Scientist: The target is a DUF2922 domain-containing protein: METLRYTYLYEVISTGEKSEFSQMATSKEEAAALIVARIADLEFTGEEDIKLGDLIAISKQVGDNYVACEGCAS

The starting antibody Fv, with each chain (H: heavy, L: light) numbered sequentially, is: VH: EVQLVQSGAEVKKPGESLKISCKGSGYTFTKYNIGWVRQMPGKGLEWMGIINPYNSKTRYSPSFQGQVTISADKSISTAYLQWSSLKASDTAMYYCARISRRGEGPMFWGQGTLVTVSS VL: DIVMTQSPDSLAVSLGERATINCKSSQSLLYDGDDKNYLAWYQQKPGQPPKLLIYWASTRASGVPDRFSGSGSGTDFTLTISSLQAEDVAVYYCQQSYSLPLTFGQGTKVEIK

Computed backbone of the complex, before any changes:
């Protein structure tokens, strides 16, 4: 399975902070779960405190860069 | 201006209890976690544990789990570190630090509280 | 727990010369989702709390002089002081923030030769 970079918006409910975070994964469902777990860890809080928002980008590594992967979302 | 102000030095005997404090100012206290760091005389730095003042959840480093209690009173913007029964080996400098978001490392530290435990 | 090992334990460097401190982690600190290394460097002078110098392996914290730089990725990291000043005499610590529990290296004492 191909590993791509998935970028999601998120909010930390307890603080109201909103941002985006990326995760290399083989599916958007896997990326979503990994992002929620990782942000909860970085914020030293529980996963229930993390509200995941829209998937805003999928990209793949080409050389040293990441480029949009429109066909990957299909 | 972000400041973390710790309570003063303590001289105690083994078996006594102790609660030291770390008061945060210049920011919204509940929006950042507070960590405690021990430095034994002549030794390096050790993370003891971290508290989220919003929900009072704590994460202890394994060697400190069950050895100390970390708590917070968000109504007065204060975190605490406490022992129910001090040991001579608890003699150390104790720092609090405001945990930065997204793994940036703590930029703001308290001035330290020296705890001396001797018979 | 992620073990952080610094080398050397102490270092004597002449004023104006380069000081180099190494830090090795027992596992990679590179998070492939954001390509960041969750590694920080601290300076601690006698009687003072630690001061953050570098985070994300190479990003200089606000107010830190340009002579301090961080490099490396994965498990091997370096703090470089390009031209040692008298006020740089301190103990330097690396620290990982990749996963709990947070852990420090044992420290490297830097002195004037």
């Amino acid at each position: 399975m191909e590993t791509l970079r998935y970028t999601y918006l998120y909010e930390v409910i307890s603080t109201g902070e909103k941002s985006e975070f990326s995760q290399m994964a083989t599916s958007k469902e896997e990326a979503a779960a990994l992002i929620v777990a990782r942000i909860a860890d970085l914020e030293f809080t529980g996963e229930e405190d993390i509200k995941l928002g829209d998937l805003i980008a999928i990209s793949k590594q080409v050389g040293d860069n990441y480029v949009a992967c429109e066909g990957c979302a299909s | 201006e972000v400041q973390l102000v710790q309570s003063g030095a303590e001289v105690k005997k083994p078996g006594e209890s102790l609660k030291i404090s770390c008061k945060g100012s210049g920011y919204t206290f509940t929006k950042y976690n507070i960590g405690w760091v021990r430095q034994m005389p002549g030794k390096g730095l050790e993370w003891m544990g971290i508290i989220n003042p919003y929900n009072s959840k704590t994460r202890y480093s394994p060697s400190f789990q069950g050895q100390v209690t970390i708590s917070a009173d968000k109504s007065i913007s204060t975190a605490y570190l406490q022992w129910s029964s001090l040991k001579a080996s608890d003699t150390a400098m104790y720092y609090c630090a405001r945990i930065s978001r997204r793994g940036e490392g703590p930029m703001f530290w308290g001035q330290g509280t020296l705890v001396t435990v001797s018979s | 727990d992620i073990v952080m090992t610094q080398s050397p334990d102490s270092l004597a460097v002449s004023l104006g010369e380069r000081a180099t401190i190494n830090c090795k982690s027992s596992q990679s600190l590179l998070y492939d989702g954001d390509d960041k290394n969750y590694l920080a460097w601290y300076q601690q002078k006698p009687g003072q709390p630690p001061k953050l110098l570098i985070y994300w392996a190479s990003t200089r914290a606000s107010g830190v002089p340009d002579r301090f730089s961080g490099s490396g990725s994965g498990t091997d990291f370096t703090l470089t002081i390009s031209s040692l000043q008298a006020e740089d005499v301190a103990v330097y610590y690396c620290q990982q923030s990749y996963s709990l529990p947070l852990t420090f290296g044992q420290g490297t004492k830097v002195e004037i030769k």

Colleague: Nothing here was measured, so every structure and effect on binding is a model's prediction.

Scientist: What are L:G33S and L:D34N, in CDR-L1, likely to do to binding?

Colleague: Likely diminish it. In the starting design, the L:G33 backbone hydrogen-bonds to the target's R5, and L:D34 grazes F21 and S22 (residues without a prefix are the target's). This candidate can't be placed reliably on the target, so its contacts explain nothing. The loop may need glycine's flexibility. The starting design remains our reference.

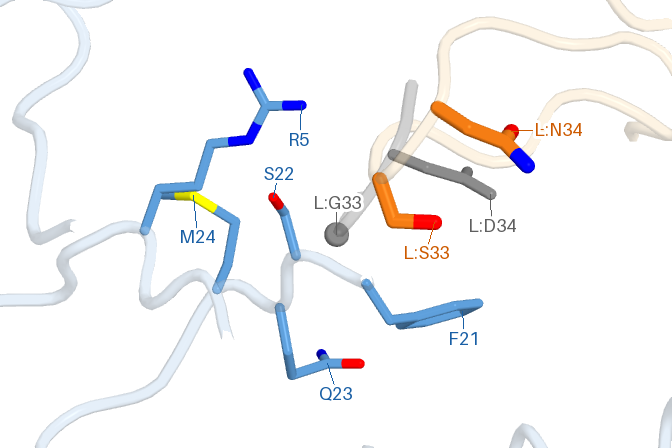
L:G33S and L:D34N near R5, F21 and S22, with old side chains gray, new ones orange and target residues blue. Only one of the repeated predictions is pictured each time, with dashes for its possible hydrogen bonds; the text follows the consensus of the predictions, so the two can differ.

Scientist: With H:N33I and L:L102W, is binding tightened or loosened?

Colleague: Seemingly neither. Both positions rest against F44, in a target loop, before and after. Isoleucine can't make the hydrogen bond from H:N33 to the E43 backbone, and H:R59 loses its bond to the T45 backbone. Larger nonpolar surfaces may offset those losses, but neither edit is kept.

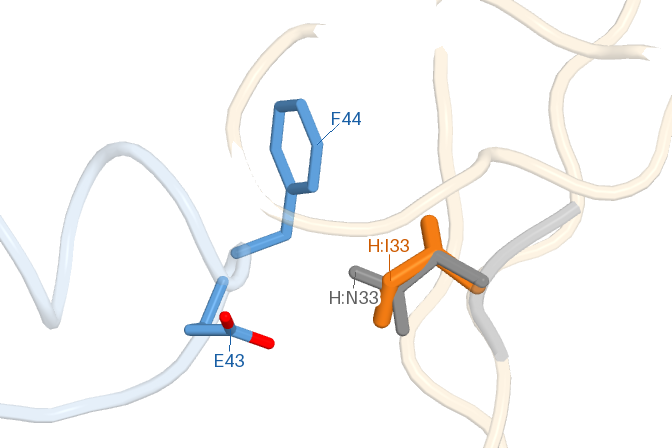
H:N33I beside E43 and F44.

Scientist: Do H:K57L and H:G103R weaken binding?

Colleague: No, they're predicted to strengthen it. In CDR-H2, position 57 trades a salt bridge with E48 for leucine packing against F44. In CDR-H3, a glycine that only brushed L42 becomes an arginine that lies against it, forms a salt bridge with D41 and hydrogen-bonds to the D41 backbone. Arginine's long stem and charged tip suit that stretch of helix, where a nonpolar residue adjoins an acid. Either edit could carry the gain, and both enter the reference.

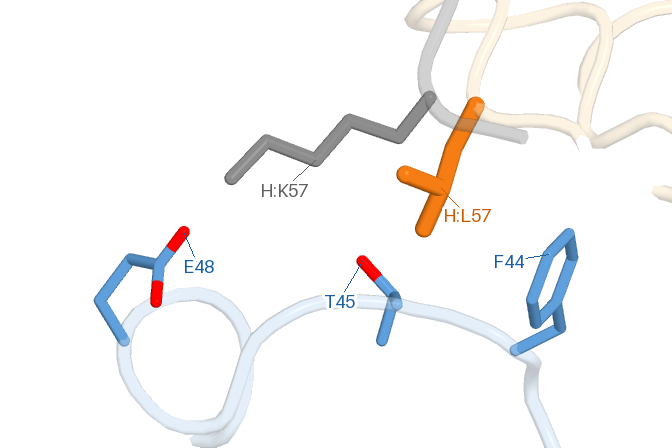
H:K57L with F44, T45 and E48.

Scientist: Is a candidate with H:Y54F and L:D35E worth pursuing for binding?

Colleague: Not for binding, which is predicted to be about unchanged. H:F54 sits against S14 as the tyrosine did, so the hydroxyl seems dispensable. L:E35 keeps the aspartate's hydrogen bond to Y66 but exchanges its R5 salt bridge for contact with M24. The reference stands.

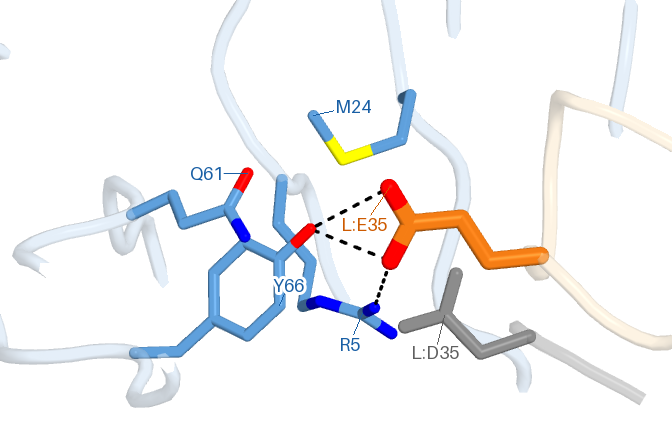
L:D35E among R5, M24 and Y66.

Scientist: Would L:Y38A and L:Y98L strengthen the binder's grip?

Colleague: No, the modelled grip is far weaker. L:Y38 lightly touched R38 and L42, whereas alanine makes no lasting contact. L:Y98, in CDR-L3, bonded to R38 through its backbone, while leucine merely skims L42. The binder shifts, and H:R103 loses its bond to the D41 backbone. Leucine has the same backbone atoms, so I suspect one or both rings help position the loops.

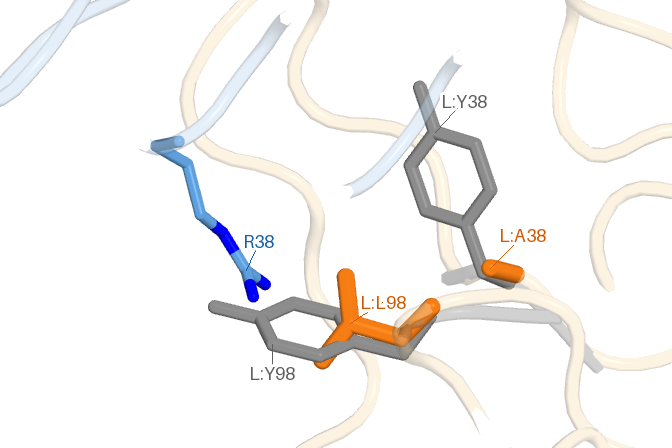
L:Y98L and L:Y38A near R38, with the old binder laid onto the new pose.

Scientist: What would H:I50V with L:Y38L do to binding?

Colleague: Probably reduce it. The shorter H:V50 still meets F44, and L:L38 retains only a faint touch on L42. The binder moves, losing the hydrogen bonds from L:Y31 to Q23 and from the L:Y98 backbone to R38. L:Y38 may be a structural support, although the valine could share the blame.

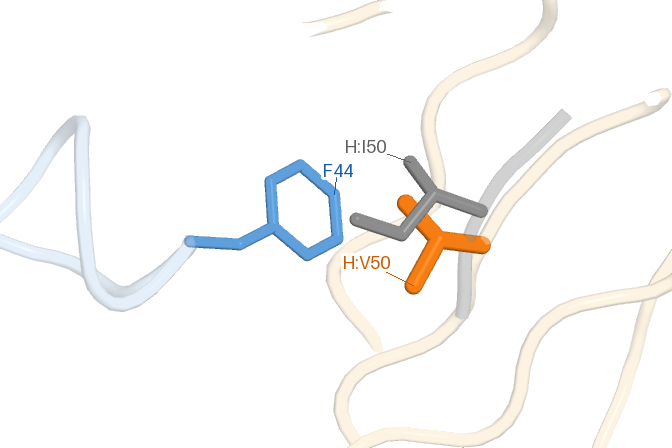
H:I50V against F44.

Scientist: Do H:R102K and L:D34S tighten or loosen binding?

Colleague: They loosen it greatly, by the look of it. Both original residues lay against F21, on a target strand. The lysine instead forms a salt bridge with E17, while H:R101 loses its own, and the serine hardly reaches F21. Arginine's flat tip can cover an aromatic ring in a way lysine's can't, so losing cover on F21 is a plausible cause.

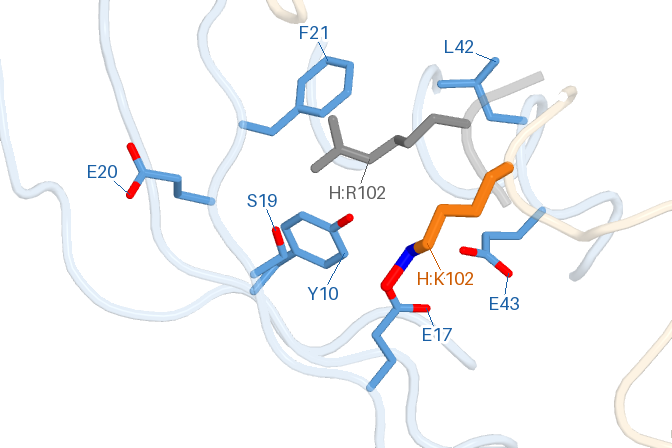
H:R102K with E17, F21 and neighboring target residues.

Scientist: Does H:R101D weaken binding?

Colleague: No, predicted binding looks essentially unaffected. The arginine packed against E17 and E43 and formed salt bridges with both, whereas aspartate puts a negative charge near those acids. The contacts don't explain why that is tolerated, but it suggests these bridges contribute little overall. The reference keeps its arginine.

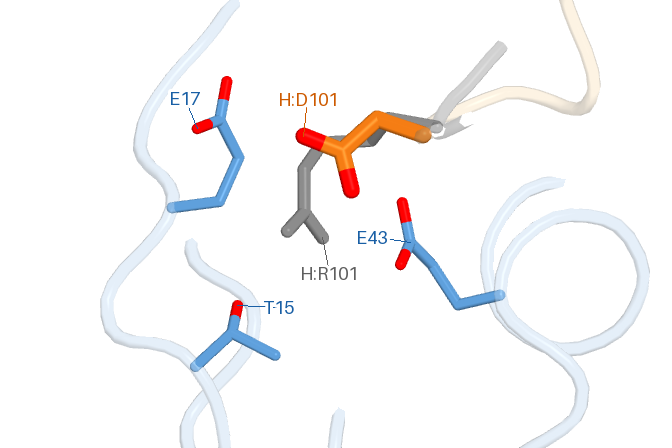
H:R101D near T15, E17 and E43.

Scientist: Is the candidate with H:N52D and H:Y54F worth pursuing?

Colleague: No, it's expected to bind far worse. H:N52 rested on F44 and hydrogen-bonded to its backbone, but aspartate only grazes F44 and T45. H:F54 still contacts S14 and was tolerated in an earlier pair, so suspicion falls on H:N52D. Aspartate lacks the amide's hydrogen-bond donor, and its charge would be costly to bury beside a phenyl ring.

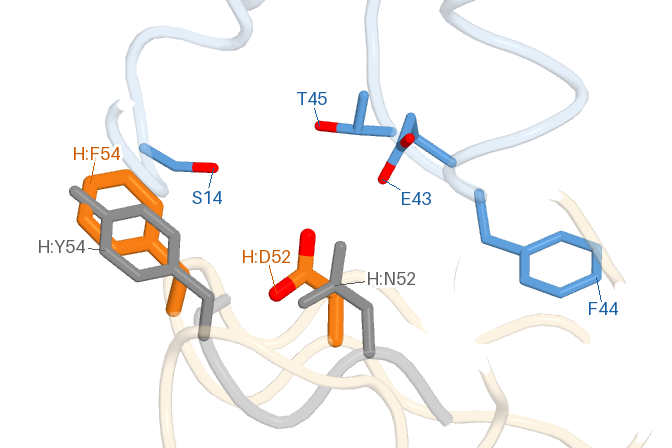
H:N52D and H:Y54F with S14, F44 and T45.

Scientist: Would H:R101V with H:R103D give a firmer grip?

Colleague: No, the prediction is a weaker one. H:V101 leaves E17 and E43 and settles against L42. H:D103 has no stable contact, giving up the arginine's hold on D41 and L42. Since position 101 tolerated even aspartate, the likelier cause is position 103, where an acid replaces the partner of the acidic D41.

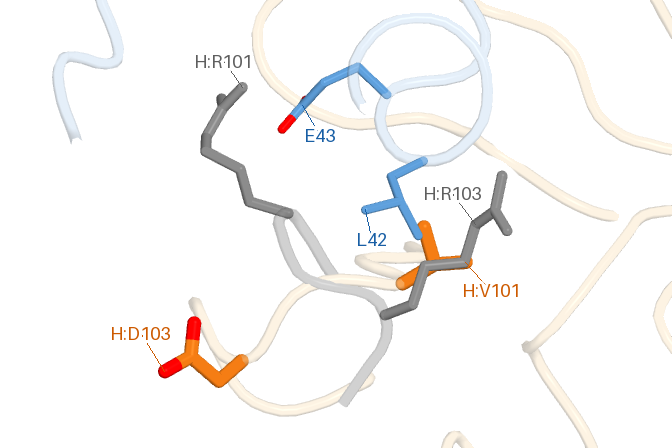
H:R101V and H:R103D near L42 and E43, with the old binder laid onto the new pose.

Scientist: What's L:D34W likely to do to binding?

Colleague: Likely diminish it. The aspartate packed only against F21, while tryptophan reaches Y10, F21, I39 and L42 and hydrogen-bonds to the E20 backbone. But the binder shifts, and L:Y31 loses its bond to Q23 as H:R101 loses E17. The big ring apparently finds room at its neighbors' expense, so extra contacts needn't mean a better fit.

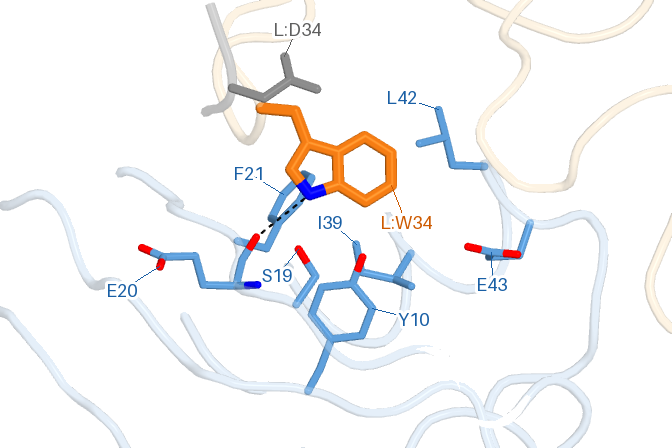
L:D34W among Y10, E20, F21, I39 and L42, with the old binder laid onto the new pose.

Scientist: With H:I50Y and L:Y38E, is binding tightened or loosened?

Colleague: Much loosened, according to the model. H:I50 packed against F44 and L:Y38 brushed the helix, yet neither replacement holds any contact. The binder is displaced, and H:N52 and H:L57 also let go of F44. Tyrosine may crowd the pocket around F44, and glutamate may be a poor neighbor for the nonpolar L42, but I can't separate the two.

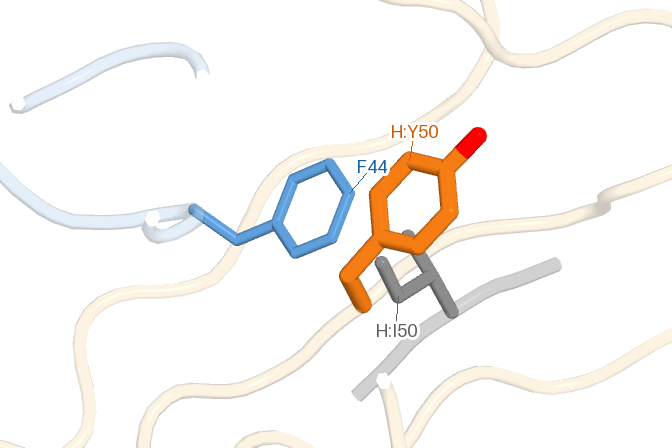
H:I50Y beside F44.

Scientist: Do H:R101L and L:Y31F weaken binding?

Colleague: Yes, severely in the prediction. H:L101 still touches E43 but forms no salt bridges. L:F31 keeps F21 and R38 and adds L42, but without a hydroxyl it loses the tyrosine's hydrogen bond to Q23. The binder repositions, and H:R103 comes away from D41 and L42. That hydroxyl may anchor the arrangement, though leucine's part is untested alone.

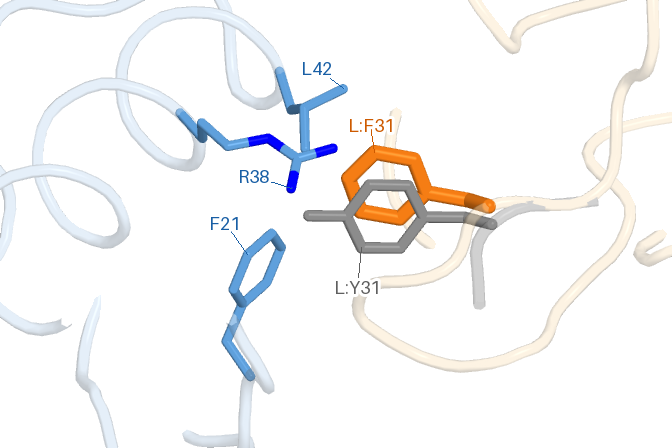
L:Y31F with F21, R38 and L42, with the old binder laid onto the new pose.

Scientist: Are H:K31R and H:Y54D worth pursuing for binding?

Colleague: Yes, this candidate is predicted to bind better. In CDR-H1, the lysine simply leaned on T15, while arginine also hydrogen-bonds to its backbone. H:D54 has only slight contact with S14, where the tyrosine had packed. Elsewhere, the L:G33 backbone regains its bond to R5, and H:R101 drops its E17 salt bridge. Arginine's several donors plausibly suit an exposed loop backbone, but the credit belongs to the pair, and both join the reference.

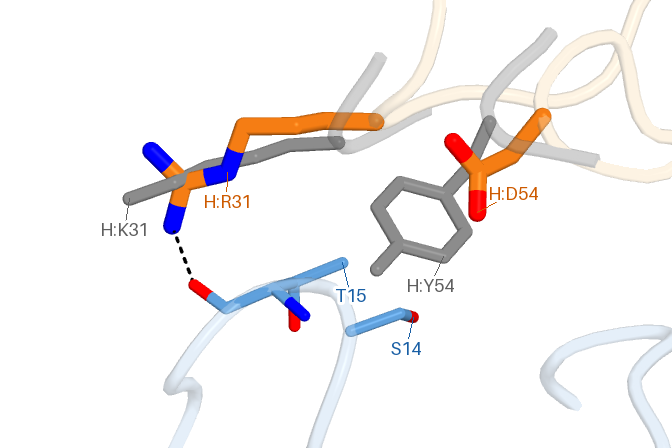
H:K31R and H:Y54D beside S14 and T15.

Scientist: Would H:P106N strengthen how the binder grips the target?

Colleague: Yes, the computed grip is stronger, although neither residue at this CDR-H3 position has a lasting target contact. The gains appear elsewhere: H:R101 packs against E43, and backbone-to-backbone hydrogen bonds form from L:D32 to M24 and from L:D34 to S22. Removing proline's constraint may let CDR-H3 relax and the neighboring CDR-L1 settle along the target strand. The edit goes into the reference.

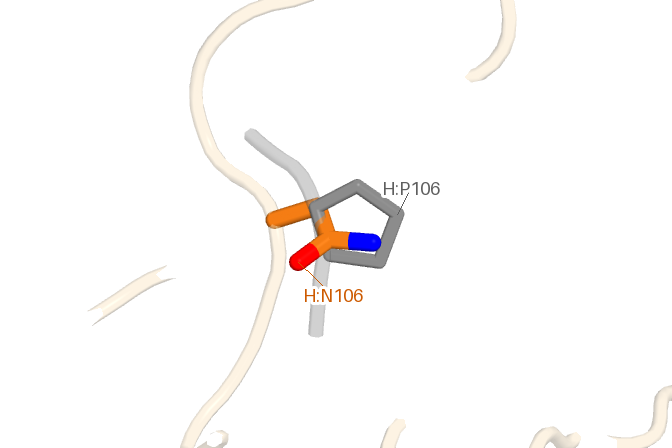
H:P106N, with no target residue close enough to be drawn.

Scientist: What's H:E104I likely to do to binding?

Colleague: Likely nothing much. Neither glutamate nor isoleucine engages the target from this CDR-H3 position, which may be why such different chemistry is accepted. H:R31 loses its bond to the T15 backbone without evident cost, so that bond may not be essential. The reference stays.

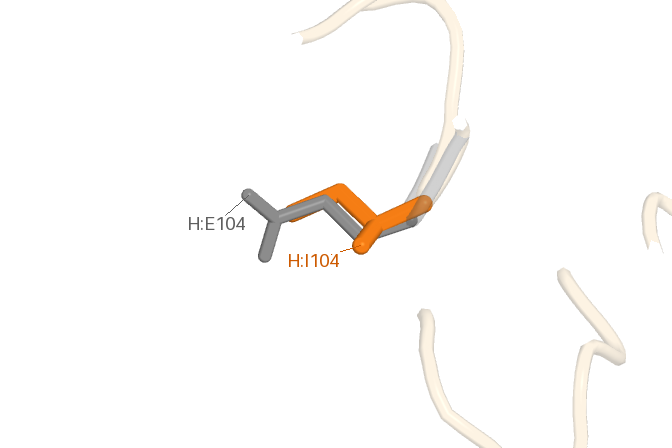
H:E104I, with no target residue near enough to show.

Scientist: Is binding tighter or looser with H:R103G and L:Y31V?

Colleague: Far looser, it appears. Returning position 103 to glycine removes its contacts with D41 and L42. L:V31 keeps F21 but loses the tyrosine's reach to Q23 and R38, and L:D32 loses its backbone bonds to Q23 and M24. The binder's hold on both helix and strand is cut back, so either edit could account for much of the drop.

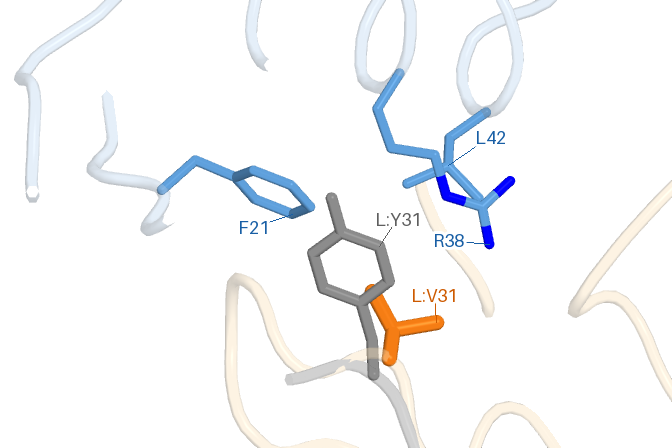
L:Y31V near F21, R38 and L42, with the old binder laid onto the new pose.

Scientist: Does H:T58I weaken binding?

Colleague: No, modelled binding stays about level. Threonine and isoleucine both only skim F44 from CDR-H2, so the added nonpolar surface seems to have little to cover. The edit isn't kept.

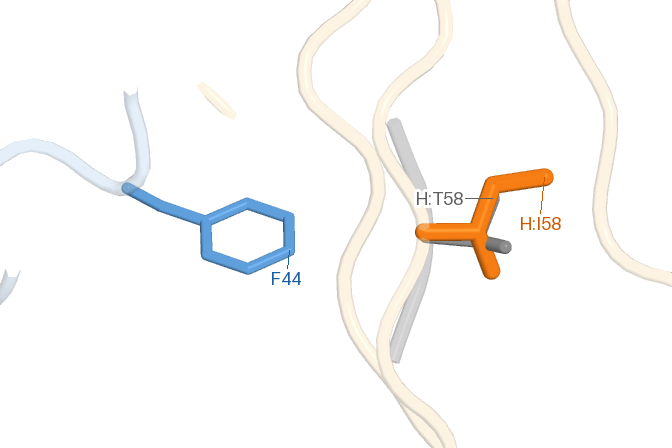
H:T58I near F44.

Scientist: Which design comes out best overall?

Colleague: The reference carrying H:K31R, H:Y54D, H:K57L, H:G103R and H:P106N. It is predicted to bind far better than the starting design, with a confidently modelled interface. Its sequence is: VH: EVQLVQSGAEVKKPGESLKISCKGSGYTFTRYNIGWVRQMPGKGLEWMGIINPDNSLTRYSPSFQGQVTISADKSISTAYLQWSSLKASDTAMYYCARISRRREGNMFWGQGTLVTVSS VL: DIVMTQSPDSLAVSLGERATINCKSSQSLLYDGDDKNYLAWYQQKPGQPPKLLIYWASTRASGVPDRFSGSGSGTDFTLTISSLQAEDVAVYYCQQSYSLPLTFGQGTKVEIK

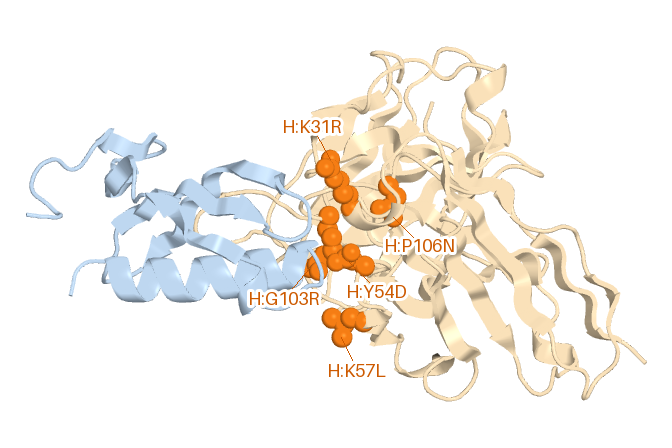
The final complex, with the target pale blue, the binder pale orange and side chains that differ from the start as orange spheres.

Scientist: So what does this target want from a binder?

Colleague: The predictions favor a snug, largely uncharged pocket around F44, built from H:I50, H:L57 and L:L100, with the amides of H:N33 and H:N52 bonding to the nearby backbone. On the helix, they favor arginine at H:103 to span D41 and L42, with tyrosines at L:38 and L:98 as probable supports. Along the strand, they favor H:R102 over F21, L:Y31 with its hydroxyl reaching Q23, and a CDR-L1 that keeps L:G33 and L:D34 and can pair with the target backbone. Away from direct contact, asparagine is preferred to proline at H:106, and at the edge, H:R31 with H:D54 suits the loop at S14 and T15.

The predictions argue against tryptophan at L:34 and, less certainly because those edits came in pairs, against acids at H:52 or H:103, a large ring at H:50, lysine at H:102 and replacing those light-chain tyrosines. H:58, H:101 and H:104 each accept a different side chain without predicted gain. Above all, avoid edits that push the binder out of place, since every candidate with a clear shift is predicted to bind worse, whatever contacts it adds.